Recognition of a glycerol-3-phosphate dehydrogenase surface by a minibinder

A surface that mixes nonpolar side chains with exposed peptide groups poses a double problem: a partner must cover the hydrocarbon closely while replacing the hydrogen bonds that the polar groups would otherwise make with water. The site considered here, on a putative glycerol-3-phosphate dehydrogenase [NAD(P)+] from Lachnospiraceae, presented this mixture across helices, strands and loops.

Target sequence: MAKTAVIGAGSWGTALSLVLHTNGNDVTVWSIVEQEVQMLREKHEHVDKLPGVKLPEDITFTTDLKEAIEGKDYLILAVPSVFTRSTAKSMAPFVKKGQVIVCVAKGIEENTLMTLSDIVEQEIPAADVAVMCGPSHCRGSWNRTPDHSRCGCKKEVCG

Starting minibinder, 83 residues: ETLEEKMLKMIKRIIKILKKSDPSVAQIIFLVAAFMYAIERAFEEFDDDEIRAIIRRLQESNGKASITVEINGKTYHFELRLR

Co-folded model of the target and the binder:
């Protein structure tokens, strides 16, 4: 069992929190939007982003970053990419050495995700940063599929 | 039919399959992200056997989780790097 914080309460963040909690992990979900947190607490549902999905009552929802971050093993950064630097800057005072930040951003190309992880490392030097790379097309083996316009691997090998 | 309905079905399938395994947090993050992306981009679902195969590959990976999936004739490579 791990202690997890999901930073961002969009459709991905909400879906991830449900799966993590159901699999026996401790989950806290943070949103900057007070009304969103109130809805999640009261309705046990994100009526706008994931309607019809009931959320367990023992998932913690908060607007307080300190509460969300302190004592957690994993901090999953699921905010829209445009808010990465501002969110990371706000997190920095509360992050301790040994916490792992996982960058997950919906619809972002691989090279942009590597840039987002660089931003997080710059703003939160205390943390270990992991990045979810994908989808990507392997560039080192030349364009193998004719229906792909590009291969988005940041490494010179597929990845 | 709707995106929300597909998401709910996929979440339920993931939960059911994960109860029979002992996945790490990294494997859960990978699985949810990969499936949400597949649904949103390709409007595709994975069946239970495909999900179990993905989980098995992730559990066989030591310290590095990666998988290649084919959706609508396009090949996608996913990699999660946690220590």
């Amino acid at each position: 069992m791990a202690k997890t914080a999901v930073i961002g309460a969009g459709s991905w963040g909400t879906a991830l929190s449900l799966v993590l909690h159901t699999n026996g992990n401790d989950v806290t979900v943070w949103s900057i939007v007070e009304q969103e947190v109130q809805m999640l607490r009261e309705k046990h549902e994100h009526v706008d982003k994931l309607p019809g999905v009931k959320l367990p009552e023992d998932i913690t929802f908060t607007t307080d970053l300190k509460e969300a971050i302190e004592g957690k093993d994993y901090l999953i950064l699921a905010v829209p990419s445009v808010f990465t630097r501002s969110t990371a800057k706000s997190m920095a005072p509360f992050v301790k050495k040994g916490q792992v930040i996982v960058c997950v951003a919906k619809g972002i190309e691989e090279n942009t995700l590597m840039t987002l992880s660089d931003i997080v490392e710059q703003e939160i030097p205390a943390a270990d940063v992991a990045v979810m790379c994908g989808p990507s097309h392997c560039r080192g083996s030349w364009n193998r599929t004719p229906d792909h316009s590009r291969c988005g691997c940041k490494k010179e090998v597929c990845g | 039919e709707t995106l929300e309905e597909k998401m709910l079905k996929m979440i339920k399938r993931i939960i059911k399959i994960l109860k029979k395994s002992d996945p790490s947090v990294a494997q859960i993050i990978f699985l949810v992200a990969a499936f949400m992306y597949a649904i949103e981009r390709a409007f595709e679902e994975f069946d239970d056997d495909e999900i179990r195969a993905i989980i098995r590959r992730l559990q066989e990976s030591n310290g590095k989780a990666s998988i290649t999936v084919e959706i609508n004739g396009k090949t996608y490579h996913f990699e999660l790097r946690l220590r």

The binder's first helix lay against target residues including A15, L18, V19 and L50. Its second helix reached target W12, L20, I76, V102 and M132, and its second strand made backbone hydrogen bonds with target C133 and S136. All structures and binding effects described here came from calculation, not experiment. Each mutant was built from and compared with the working design, the best obtained up to that point.

1. The first mutant combined M36K and R81E. Binder M36, in the second helix, had touched target W12, and binder R81, in the second strand, had rested against target K155. The pair was predicted to be neutral and was not kept. In a shifted pose, the lysine still met W12, perhaps using its methylene groups much as methionine had, while the glutamate only grazed the target. Opposing effects of the two replacements could not be excluded.

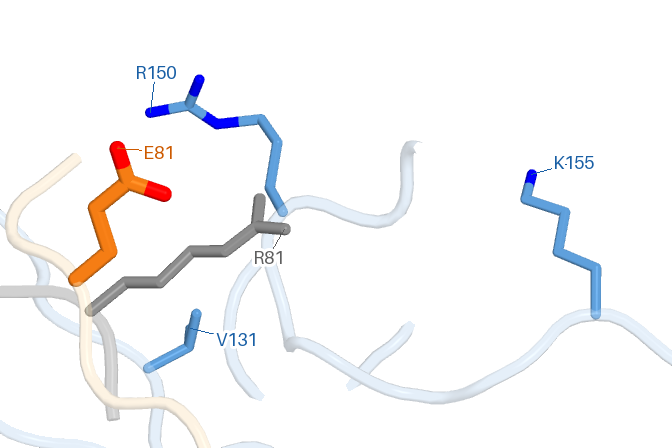
R81E near target V131, R150 and K155, with the old side chain gray, the new one orange and target residues blue. Dashes in these pictures mark polar contacts in a single prediction; only those that persist from model to model count as bonds in the text.

2. L80A shortened a second-strand leucine that lay against target M132. Computed binding stayed about level, and leucine was retained. The binder shifted and the alanine still reached M132, suggesting that the interface could adjust to a smaller side chain here.

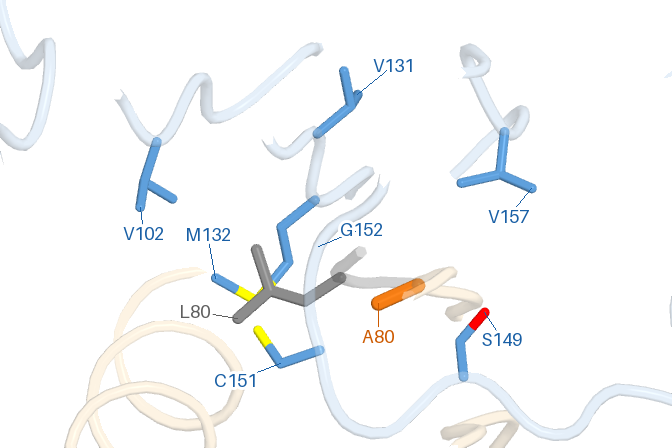
L80A among target residues including V102, V131 and M132.

3. V25H and V32I altered the second helix, where binder V25 had touched target T4, L20 and Y74, and binder V32 had touched target L16 and V19. The mutant was predicted to bind worse and was discarded. It yielded no reliable pose. A polar imidazole or an added methyl group may have fitted poorly in these largely nonpolar surroundings, but neither was tested alone.

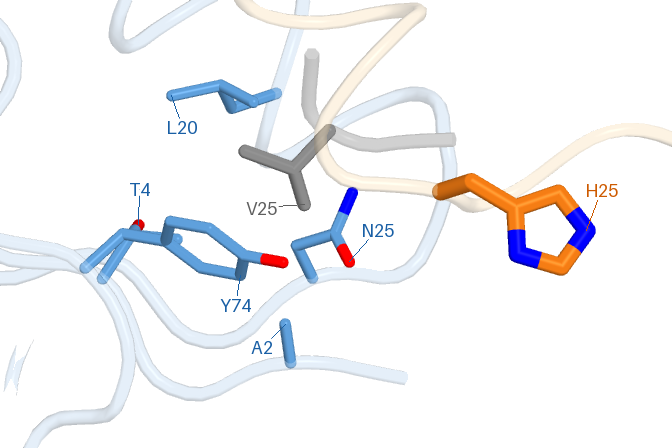
V25H, overlaid on the earlier design's pose, near target T4, L20 and Y74.

4. L80F put an aromatic ring in place of the strand leucine next to target M132. This replacement was predicted to be neutral and was not adopted. The ring met target A130 instead, while binder L82 lost its contact with that residue. As with alanine, the interface seemed to accommodate a change of size without net gain.

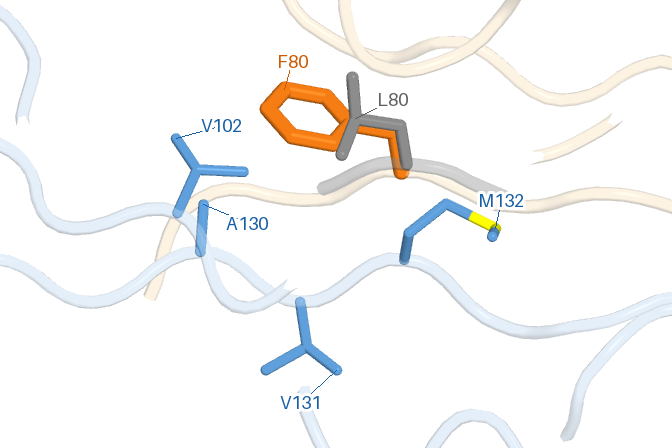
L80F beside target V102, A130, V131 and M132.

5. E79D removed a methylene group from a strand residue whose backbone was hydrogen-bonded to that of target C133. Predicted binding hardly changed, so glutamate stayed. The hydrogen bond survived, as was reasonable for an interaction between main-chain atoms, although neighboring binder F78 lost touch with target M132.

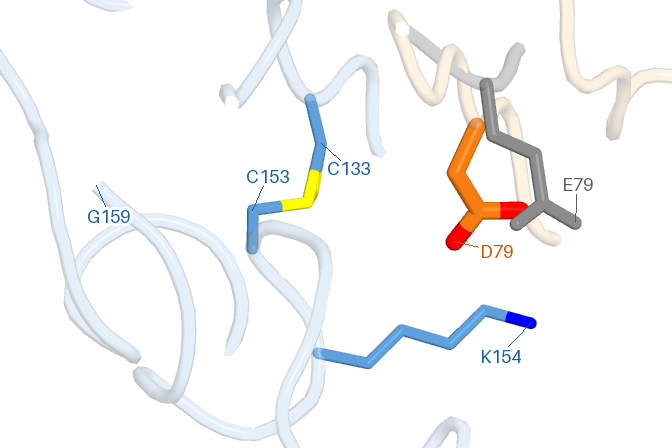
E79D with target C133, C153 and K154.

6. L8R introduced a charge into the first helix, where leucine had contacted target V53. The mutant was predicted to bind about as well as the working design, which remained unchanged. Arginine lay along target G52 and V53 and hydrogen-bonded to the backbone of target P51. The cost of taking its charged group partly out of water may have offset the new bond.

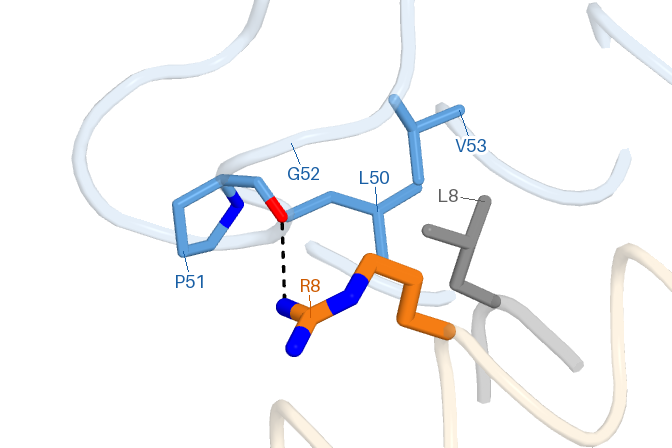
L8R alongside target L50, P51, G52 and V53.

7. L18Q and R83Y changed two binder loop residues. L18 had only brushed target V19 and N23, and the terminal R83 had no persistent partner. Together they were predicted to be deleterious, and both were dropped. The complex could not be modelled with confidence, and the sparse original contacts did not explain the loss.

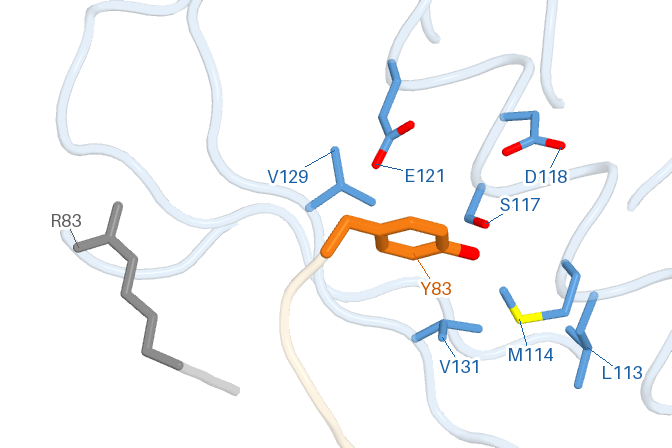
R83Y, superimposed on the earlier design's pose, near target S117, D118, E121 and V129.

8. I11D was paired with E79V. Binder I11, in the first helix, had sat against target A15 and L18, while binder E79 had made the backbone bond to target C133. Computed binding went down, and the pair was rejected. No dependable pose emerged. Burying a carboxylate against hydrocarbon was a plausible cause, although the valine could also have contributed.

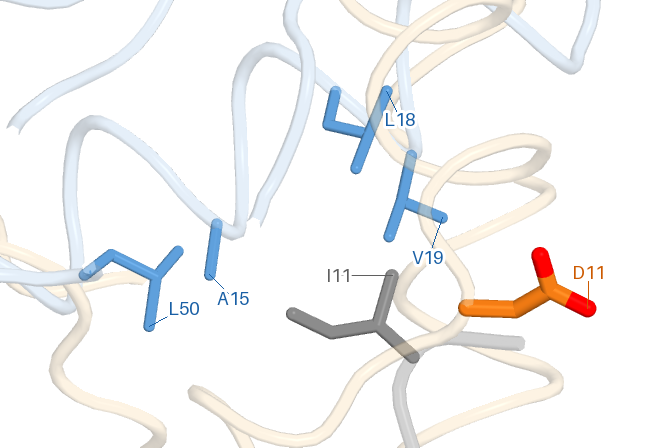
I11D, placed on the earlier design's pose, beside target A15, L18, V19 and L50.

9. I29L exchanged isomers at a second-helix position that touched target I76 and V102. The replacement was predicted to impair binding, and isoleucine stayed. The mutant could not be placed reliably on the target. Because size and hydrophobicity were essentially conserved, the position of the side-chain branch probably mattered to the fit against these target strands.

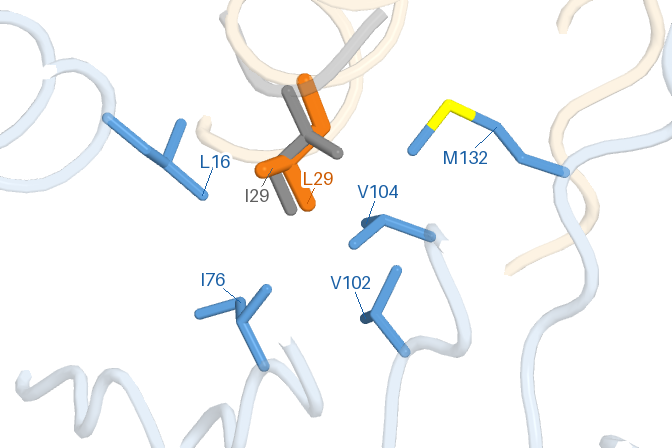
I29L with target L16, I76, V102, V104 and M132.

10. I28M substituted an unbranched thioether for a second-helix isoleucine in contact with target V19, L20 and N23. This mutant was predicted to bind worse and was set aside. Its binding geometry was uncertain, but the more flexible methionine may have failed to reproduce the compact fit of isoleucine against the target helix.

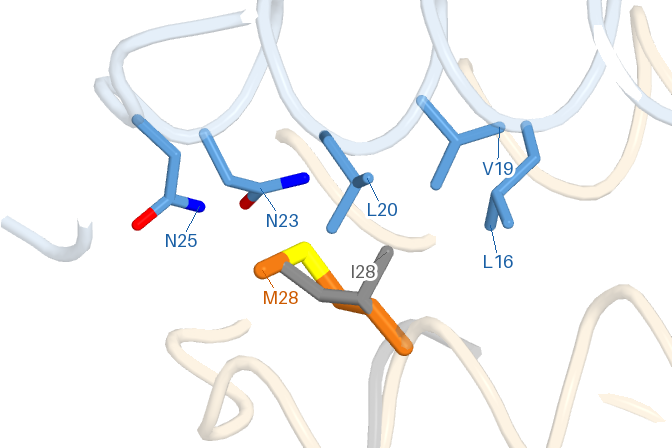
I28M near target L16, V19, L20 and N23.

11. A26M and R41E changed two second-helix residues, neither of which had steadily contacted the target. Computed binding went up, and the double mutant became the working design. In a shifted pose, the methionine reached target Y74 and V102, and the glutamate lay against target K106. Binder L8 also gained contact with target L50. Added nonpolar burial and a more suitable charge near the lysine were both plausible reasons, and their shares could not be separated.

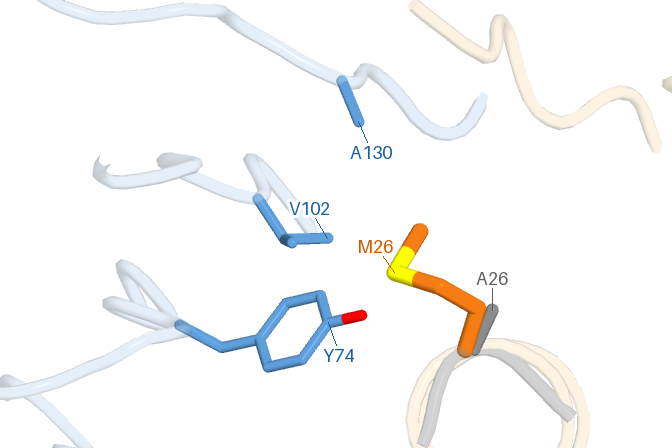
A26M beside target Y74, V102 and A130.

12. R81F replaced the strand arginine, which now hydrogen-bonded to target S117 and touched target V131. The effect was predicted to be neutral, and arginine was kept. As the pose shifted, binder F81 and R83 formed backbone hydrogen bonds with target V131 and V129, respectively. Loss of the S117 bond and of contacts elsewhere may have balanced the longer strand pairing.

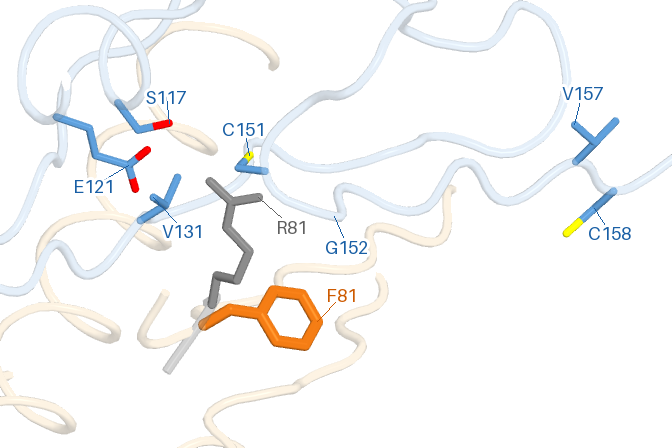
R81F among target residues including S117, E121 and V131.

13. L82F enlarged a strand residue that had no stable target contact in the working design. Computed binding was essentially unchanged, and the replacement was not carried forward. The binder moved, the ring met target A130, and binder R83 gained hydrogen bonds to target S117 and V129 and a salt bridge to target D118. Why these additions brought no advantage was not evident from the contacts.

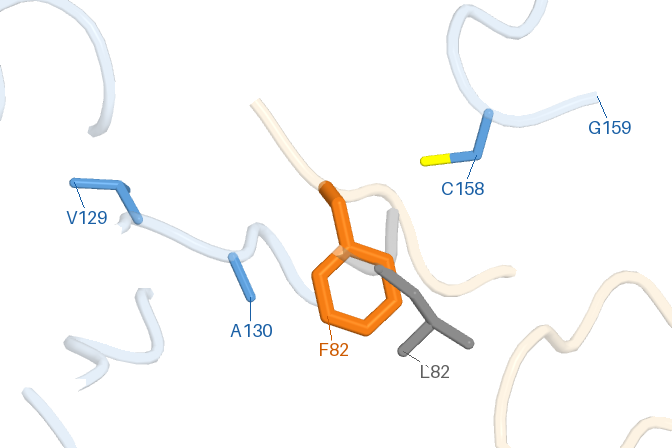
L82F near target V129, A130, C158 and G159.

14. P23L replaced a proline, in the loop before the second helix, that had leaned against target N23. It was predicted to improve binding and entered the working design. The new residue hydrogen-bonded to N23 through its backbone. With the accompanying shift, binder M26 moved from target V102 to A130, binder L80 reached V102, and binder Y37 lost contact with target G134 and P135. Removing proline frees the backbone and restores an amide hydrogen, which may have mattered more than the leucine side chain itself.

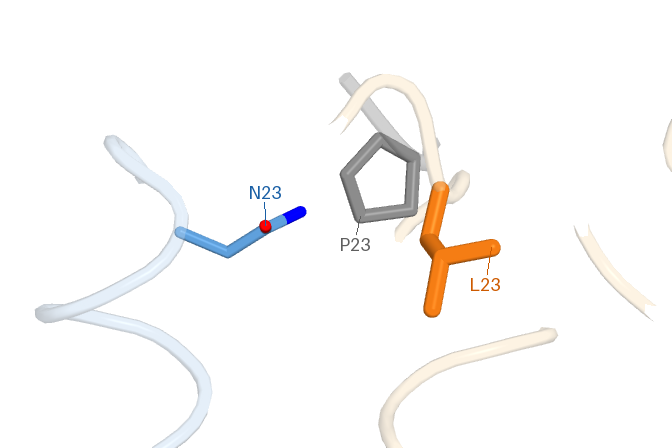
P23L next to target N23.

15. K19Q removed the charge from a binder loop residue that had made only glancing contact with target N23. The mutant was predicted to bind neither better nor worse, and lysine remained. Glutamine touched target T22, and other contacts were gained or lost elsewhere. Either long polar side chain seemed acceptable at this lightly engaged position.

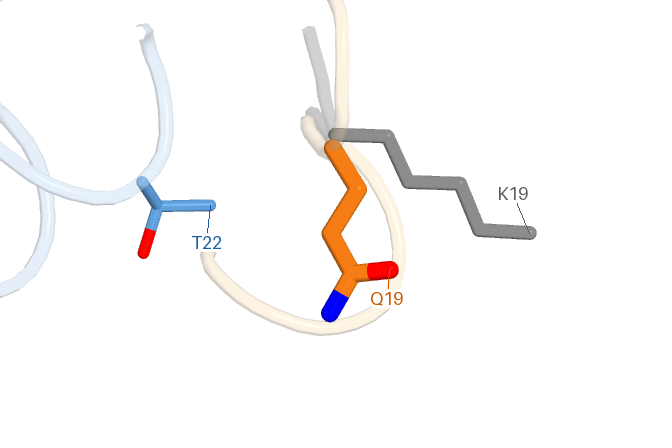
K19Q next to target T22.

16. I11L moved the branch point of the first-helix isoleucine, which at this stage contacted target A15. The replacement was predicted to be deleterious and was discarded. Leucine reached target L18 and L50 as well as A15, and binder Y37 exchanged target K106 for P135, but binder A33 lost target V104. A wider local reach may have come at the expense of the seating of the second helix.

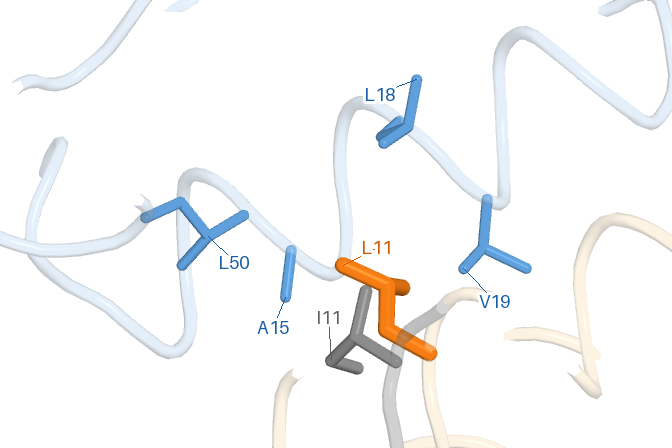
I11L with target A15, L18, V19 and L50.

17. L82M replaced the strand leucine, which by now lay against target V100 and A130. The mutant was predicted to bind better and became the working design. Methionine preserved those contacts and extended to target D128. Elsewhere, binder L18 and K20 met target T22 and G24, respectively, and binder S21 formed a backbone hydrogen bond with target N23. A slender, flexible chain may have suited this surface, although the neutral phenylalanine replacement, made in an earlier design, offered no direct comparison.

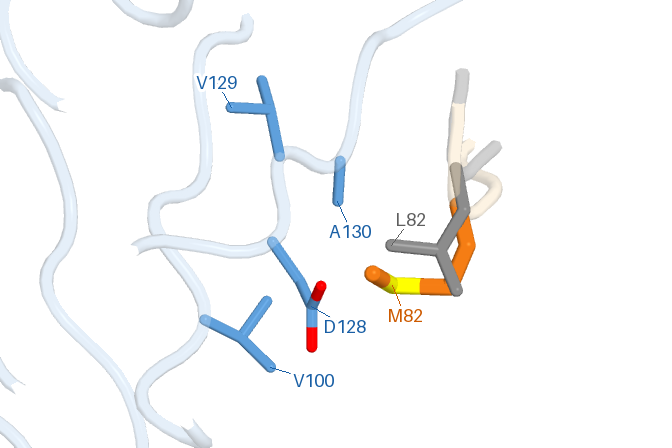
L82M beside target V100, D128, V129 and A130.

The best design overall carried P23L, A26M, R41E and L82M. It was predicted to bind far better than the starting design, and its interface was modelled with confidence.

Final sequence: ETLEEKMLKMIKRIIKILKKSDLSVMQIIFLVAAFMYAIEEAFEEFDDDEIRAIIRRLQESNGKASITVEINGKTYHFELRMR

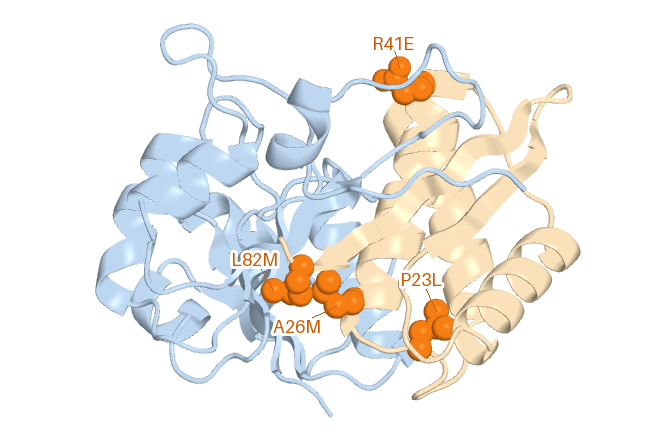
The whole final complex, with the target pale blue, the binder pale orange and the side chains that differ from the start shown as orange spheres.

For this target, the predictions favored a closely fitted nonpolar core flanked by backbone hydrogen bonds. Isoleucine was preferred at binder position 11, against target A15 and V19; at 28, against target V19 and L20; and at 29, against target I76 and V102. Valines at binder positions 25 and 32 were favored over the larger pair tried. Methionine at 26 extended the core to target Y74 and A130, but was tested only together with glutamate at 41, whose contact with target K106 did not persist in the final model.

On one flank, the predictions favored leucine over proline at binder position 23, in a loop that offered its backbone to target N23. On the other, they favored a strand that paired binder residues 77, 79, 81 and 83 with target S136, C133, V131 and V129, with methionine at 82 covering target V100 and A130. Binder positions 8, 19 and 79 to 81 tolerated the single replacements tried. The changes to avoid were reshaping the core isoleucines, even conservatively, and, less certainly, introducing polar groups at binder positions 11 and 25 or combining L18Q with R83Y. Additional contacts alone were an unreliable sign of better predicted binding.